Side-chain changes in a minibinder against a peptidoglycan-binding protein

The target was a peptidoglycan-binding protein from Colwelliaceae, or possibly one domain of it. Its site was a helical surface running from Leu134 to Gln177, mixing hydrophobic side chains with polar ones such as Lys142, Gln159 and Lys163.

The target sequence: MKHSIKQIYSSLDPSLPDTARKAIARILDEEGGHVNHAADRGKETKYGISSRWYPGVDIASLTLNEAAQIYYRDYWLKNKCHTLPPEIALTLFDCAVNQGGTFARKTLQKALGVTDDGLIGMKTISAAFAAPRLILLAKYTKLRCQRYTDIASRDNTQQVFLKGWVSRALDILVECQSIALGVDDA

The starting binder, 63 residues long: DLEDLSYEELYEIAKERVKKYQKMLSKVDPNSGEAAALEALIDLLEFLVDVLEEKVKKEKEAQ

Here is the predicted structure of the unmutated complex.
């Protein structure tokens, strides 16, 4: 685990489940600091939390642990990451944060070959625990990358982001593979 | 990292990775879990090779 992510992880509330705490620390490290666009009130962002989507939050005073609780509530729990194997939970969470929760949940179901209604119930959960992990992770990552290439194909202004998006998805795949194989931080 | 490389550099890397994993696949039991995992990774990489091939082609046409 990168040094900056370890520092963030250590400062987060220890009552967060370990897998969630690690995943959130990674997002907080990537999202970085405070950005305020003076001309657009909806553009104030800190830790990746935007005033546009969280109008009741004072972004300037938002603490790291408050941001972590937002990610835990609105991404980890809302997408049922707590019900899944750790390496599947990590890639689902990252996908939800970066590509949207509905896409993330349906993509898991597609990779599992179950009904892709976006509702993570017992059928999806059971399939996730039964699936060979490395196969599921590769399939999930391919679907993530296909989505990114589709977006860039449809909108040339997004082409500049494609390398970063795919690089991120591949970095998450490598980390999830390490979890599945029982190898922490190579 | 990968973001710093040209599409042509990424294309060559992806093709070499496909060749490497195909060689590994030929050395394992085709009915093993390892073979199935390698096949899934090769499938992902081949998708990326196809995307990169298109990007390289477009860059050359723009020159």
């Amino acid at each position: 685990m990168k040094h900056s992510i370890k520092q963030i992880y250590s400062s987060l509330d220890p009552s967060l489940p370990d897998t969630a705490r690690k995943a959130i620390a990674r997002i907080l490290d990537e999202e970085g600091g405070h950005v305020n666009h003076a001309a657009d009130r909806g553009k104030e962002t800190k830790y990746g939390i935007s005033s546009r989507w969280y109008p009741g939050v004072d972004i300037a005073s938002l603490t790291l642990n408050e941001a972590a609780q937002i990610y835990y509530r609105d991404y980890w729990l809302k997408n049922k990451c707590h019900t899944l194997p750790p390496e599947i939970a990590l890639t689902l969470f990252d996908c939800a944060v970066n590509q949207g929760g509905t896409f993330a949940r349906k993509t898991l179901q597609k990779a599992l070959g179950v009904t892709d209604d976006g509702l993570i119930g017992m059928k999806t959960i059971s399939a996730a625990f039964a699936a060979p992990r490395l196969i599921l992770l590769a399939k999930y990552t391919k679907l993530r990358c296909q989505r990114y290439t589709d977006i860039a194909s449809r909108d040339n202004t997004q082409q500049v982001f494609l390398k970063g998006w795919v690089s991120r998805a591949l970095d998450i795949l490598v980390e999830c593979q390490s979890i599945a194989l029982g190898v922490d931080d190579a | 990292d990968l973001e710093d490389l040209s599409y042509e550099e990424l294309y060559e890397i992806a093709k070499e990775r496909v060749k490497k994993y195909q060689k590994m696949l030929s050395k394992v039991d085709p009915n093993s879990g390892e073979a199935a995992a390698l096949e899934a990774l090769i499938d992902l990489l081949e998708f990326l090779v196809d995307v990169l091939e298109e990007k390289v082609k477009k860059e050359k046409e723009a020159q």

The binder's opening loop and first helix lay around target Lys163, while its second helix ran from target Leu134 past Lys142 to Gln159. Each mutant changed the running best, initially this starting binder, and was compared with it. All structures and outcomes here were computed, so experiments might show different effects.

In the Ala40 to Arg mutant, predicted recognition of the target was far poorer. Ala40, on the binder's second helix, had rested against target Ile135, and with arginine the binder had no reliable placement. A long, charged side chain probably needed more room than this hydrophobic spot offered.

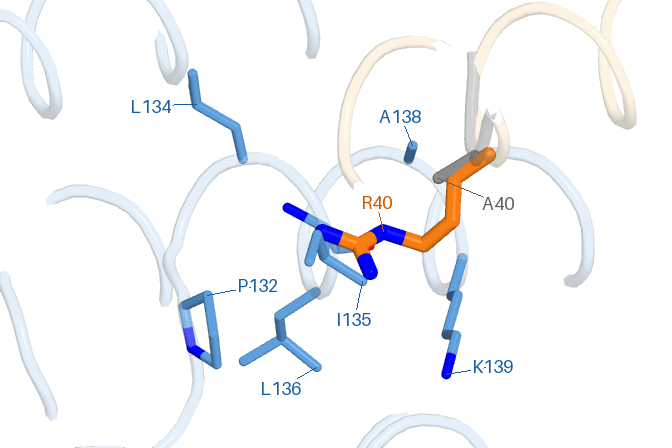
Ala40 to Arg, overlaid on the earlier pose near target Leu134, Ile135 and Ala138, with the old side chain gray, the new one orange and target residues blue. In every panel, a dashed line is a polar contact in that particular model; only those that persist from model to model count as bonds in the text.

With Tyr11 changed to Phe, computed affinity roughly matched the running best. Neither ring made lasting contact with the target from this first-helix position, so the hydroxyl seemed dispensable. Tyr11 stayed.

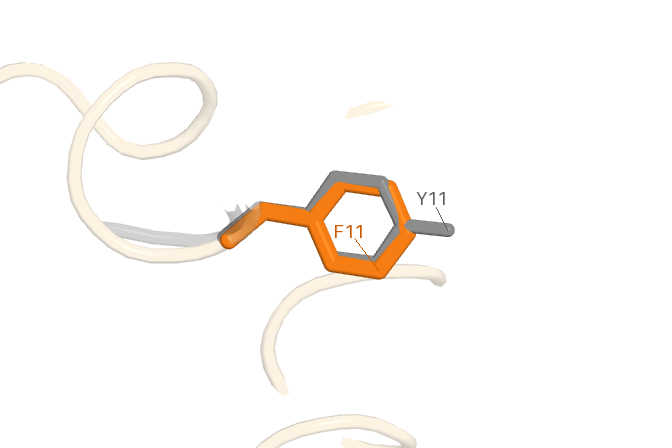
Tyr11 to Phe, with no target residue near enough to draw.

The binder carrying Lys55 to Ser was predicted to bind about as well as the running best. Lys55, late in the second helix, had hydrogen-bonded to target Gln159, whereas the short serine only grazed target Leu162. Elsewhere, binder Leu2 met target Leu170, and binder Tyr7 gained a hydrogen bond to the backbone of target Lys163. Binder Glu3 left target Gly164 and neared the like-charged target Glu30, while binder Ala36 lost touch with target Ile135. These shifts may have cancelled out, or the original hydrogen bond may have been worth little. Lys55 was retained.

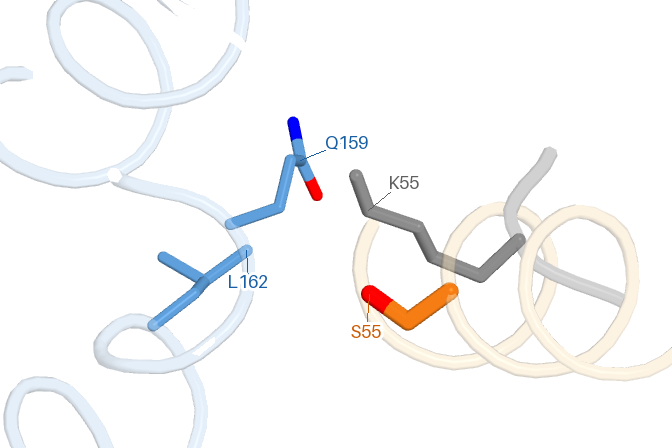
Lys55 to Ser beside target Gln159 and Leu162.

Changing Leu44 to Phe greatly weakened predicted binding. Leu44 had sat in the middle of the second helix's binding face, against target Thr141 and Lys142, and the mutant found no dependable docking position. Phenylalanine is also hydrophobic, so its larger, rigid ring was the likely problem.

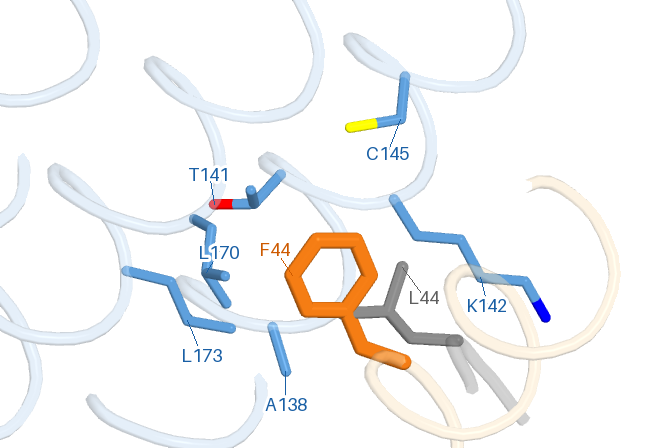
Leu44 to Phe among target Ala138, Thr141, Lys142, Cys145, Leu170 and Leu173.

In the Tyr7 to Ile mutant, modelled recognition was much poorer. Tyr7, on the first helix, had lain against target Lys163, but with isoleucine the complex became uncertain. An aromatic ring offers a broad face to a lysine's hydrocarbon chain, which a shorter, branched residue probably could not replace.

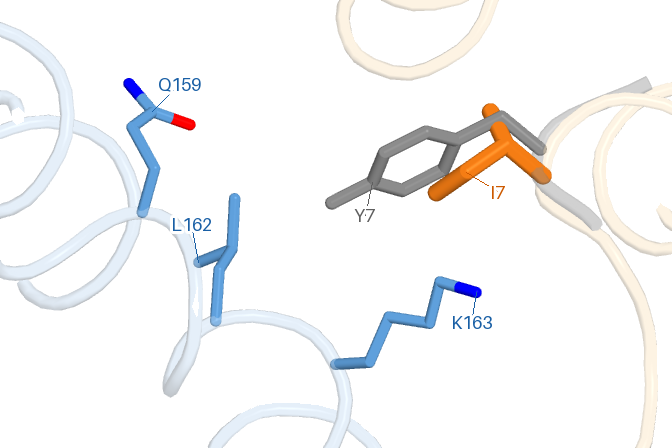
Tyr7 to Ile, overlaid on the earlier pose near target Gln159, Leu162 and Lys163.

With Glu3 changed to Asp, predicted affinity fell far below the running best. Glu3, in the opening loop, had leaned on target Gly164, and the mutant could not be placed with confidence. Aspartate keeps the charge but is one methylene shorter, so reach may have mattered, although that contact alone hardly explained so large a loss.

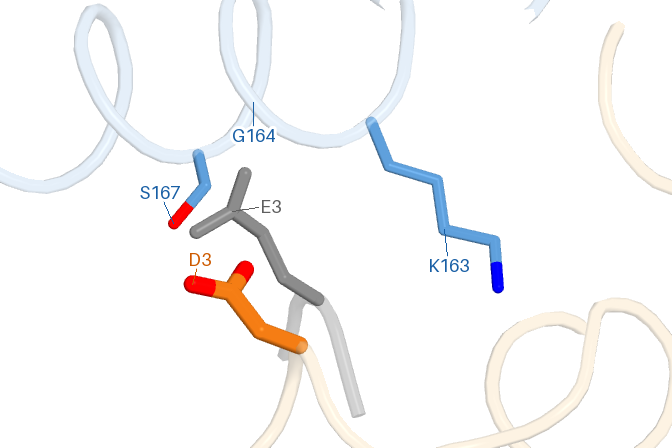
Glu3 to Asp, overlaid on the earlier pose near target Lys163, Gly164 and Ser167.

The binder carrying Phe47 to Leu was predicted to underperform the running best by a wide margin. From the second helix, Phe47 had spread across target Lys142, Cys145, Gln146 and Thr149. Leucine left no convincing bound arrangement, perhaps because it was too small to cover that patch.

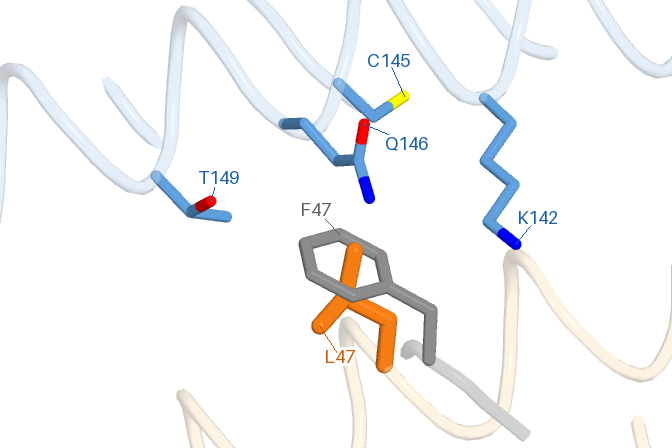
Phe47 to Leu beside target Lys142, Cys145, Gln146 and Thr149.

Changing Ala37 to Thr strengthened predicted binding, and this mutant became the running best. Both side chains touched target Leu134 from early in the second helix, while neighbouring binder Ala36 lost its contact with target Ile135. Threonine's extra bulk may have fitted the leucine more snugly, but the contacts did not establish that.

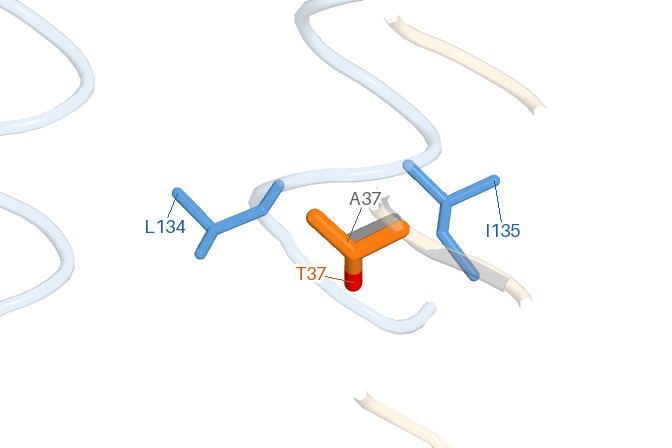
Ala37 to Thr next to target Leu134 and Ile135.

In the Asp43 to Gln mutant, predicted recognition was far poorer. Asp43, on the second helix, had pressed against target Lys142 and formed a salt bridge with it, and the mutant had no trustworthy placement. Glutamine can hydrogen-bond but is neutral, suggesting that the negative charge helped hold the helix in position.

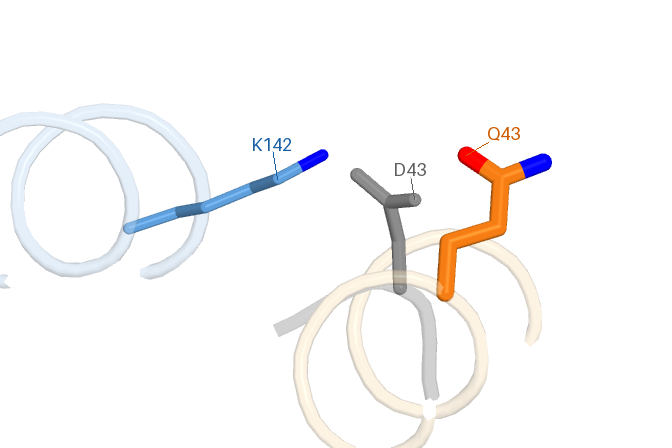
Asp43 to Gln, overlaid on the earlier pose beside target Lys142.

With Tyr7 changed to Trp, computed affinity rose above the running best, and the change was carried forward alongside Thr37. Tryptophan lay against target Lys163 just as tyrosine had, but its larger ring probably covered more of the lysine. Taken with the isoleucine result, this pointed to a preference for a broad aromatic face.

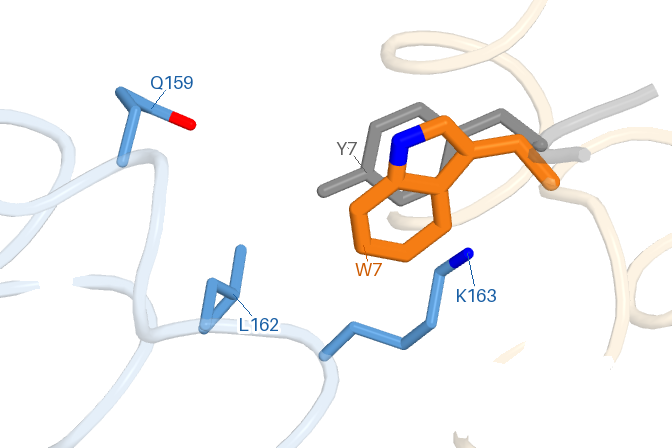
Tyr7 to Trp beside target Gln159, Leu162 and Lys163.

The binder carrying Lys57 to Arg roughly matched the running best in predicted binding. Near the end of the second helix, neither residue engaged the target consistently, and the swap preserved the positive charge. It was not kept.

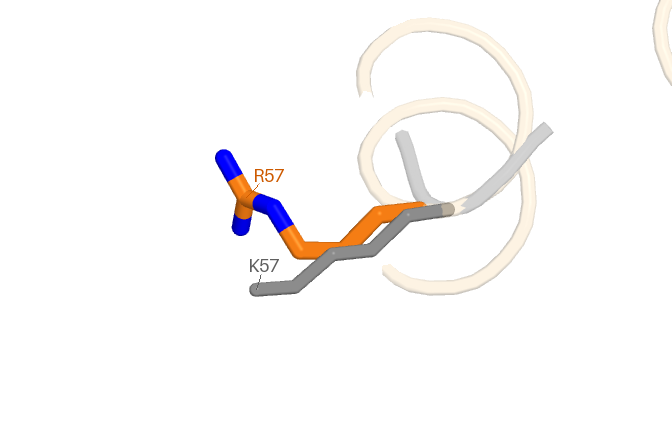
Lys57 to Arg, with no target residue in drawing range.

Changing Leu45 to His weakened predicted binding. Neither side chain had a persistent target contact from this second-helix position. In the opening loop, binder Leu2 gained a backbone hydrogen bond to target Ser167 and touched target Asp171, while binder Glu3 approached the like-charged target Glu30. That repulsion also arose with Ser55 without a net loss, so the contacts gave no clear explanation. The more polar histidine may have disturbed the binder's own packing.

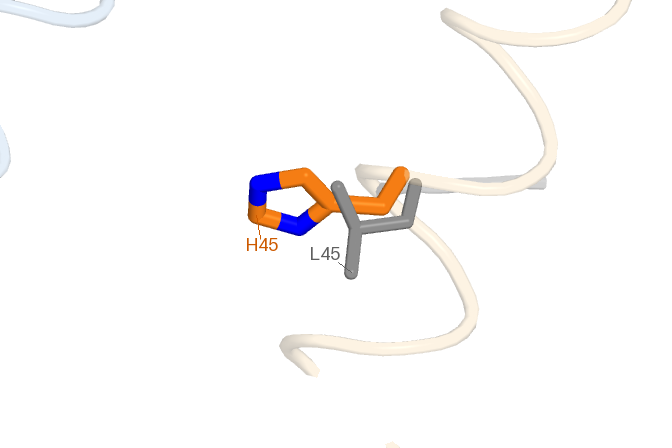
Leu45 to His, with no target residue close enough to show.

In the Ala40 to Ile mutant, modelled recognition was much poorer. The alanine's contact with target Ile135 gave way to an uncertain complex. Isoleucine should suit a hydrophobic neighbour, yet it fared badly just as arginine had, which suggested that space was the constraint.

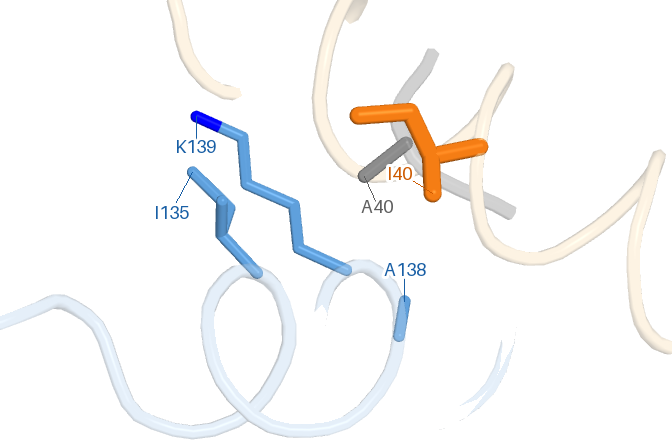
Ala40 to Ile near target Ile135, Ala138 and Lys139.

With Leu10 changed to Gln, predicted affinity dropped far below the running best. Leu10 had joined Trp7 on the first helix in flanking target Lys163, and the mutant lacked a reliable docked structure. A polar amide was probably a poor partner for the lysine's hydrocarbon stretch.

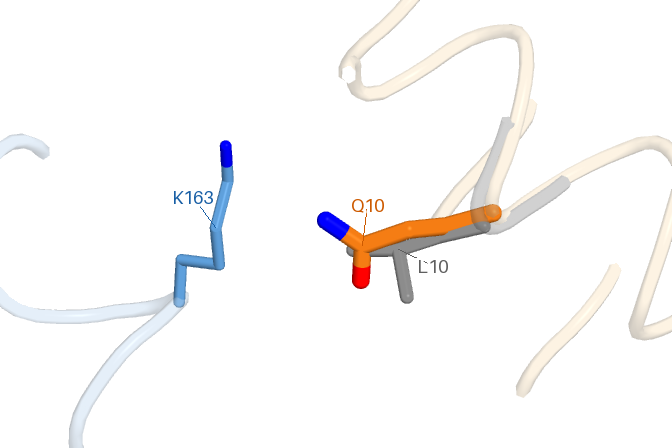
Leu10 to Gln, overlaid on the earlier pose beside target Lys163.

The binder carrying Asp1 to Ser was predicted to outperform the running best, and took its place. Neither residue held a steady target contact at the tip of the opening loop, so direct contacts did not explain the gain. Removing a negative charge may have eased repulsion from nearby target Asp171.

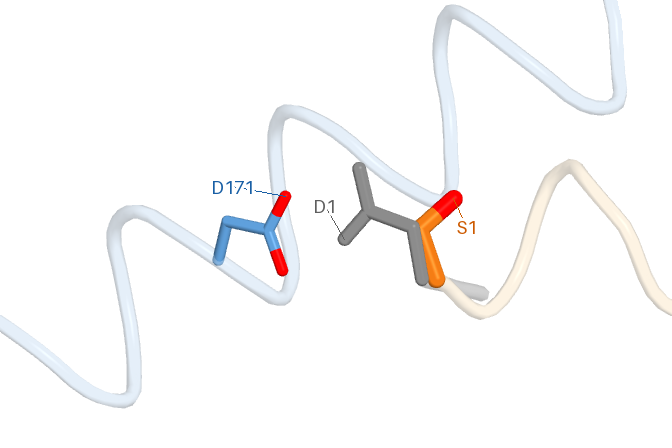
Asp1 to Ser near target Asp171.

The best design overall combined Ala37 to Thr, Tyr7 to Trp and Asp1 to Ser. It was predicted to bind far better than the starting binder, with a confidently modelled interface.

The final sequence: SLEDLSWEELYEIAKERVKKYQKMLSKVDPNSGEAATLEALIDLLEFLVDVLEEKVKKEKEAQ

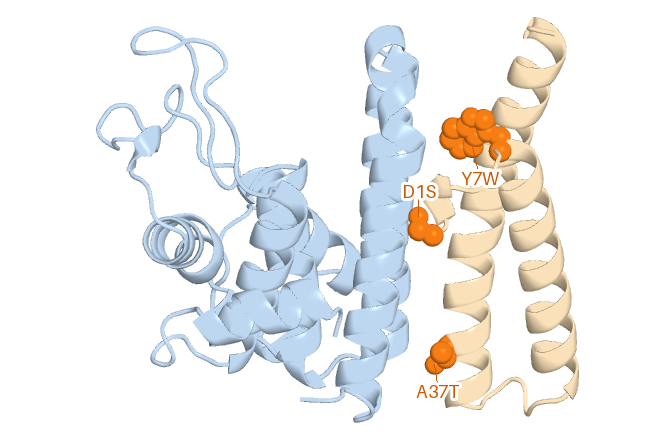
The final complex, with the target pale blue, the binder pale orange and the side chains that differ from the start as orange spheres.

For this target, the predictions favored surrounding Lys163 with a broad aromatic at binder position 7, best of those tried as tryptophan, and a hydrophobic leucine at 10. In the opening loop, they preferred serine to aspartate at 1 and the longer glutamate at 3. Along the second helix, they favored threonine at 37 against target Leu134, a small alanine at 40 against target Ile135, and a negative aspartate at 43 paired with target Lys142. Leucine at 44 and phenylalanine at 47 suited the patch from target Thr141 to Thr149. Binder Leu2, Leu5, Leu48 and Val51 also touched the target but were never varied, while positions 11, 55 and 57 tolerated the changes tried.

The predictions argued against added bulk at 40 or 44, smaller non-aromatic residues at 7 or 47, a shorter side chain at 3, loss of the charge at 43, and polar replacements for the leucines at 10 and 45.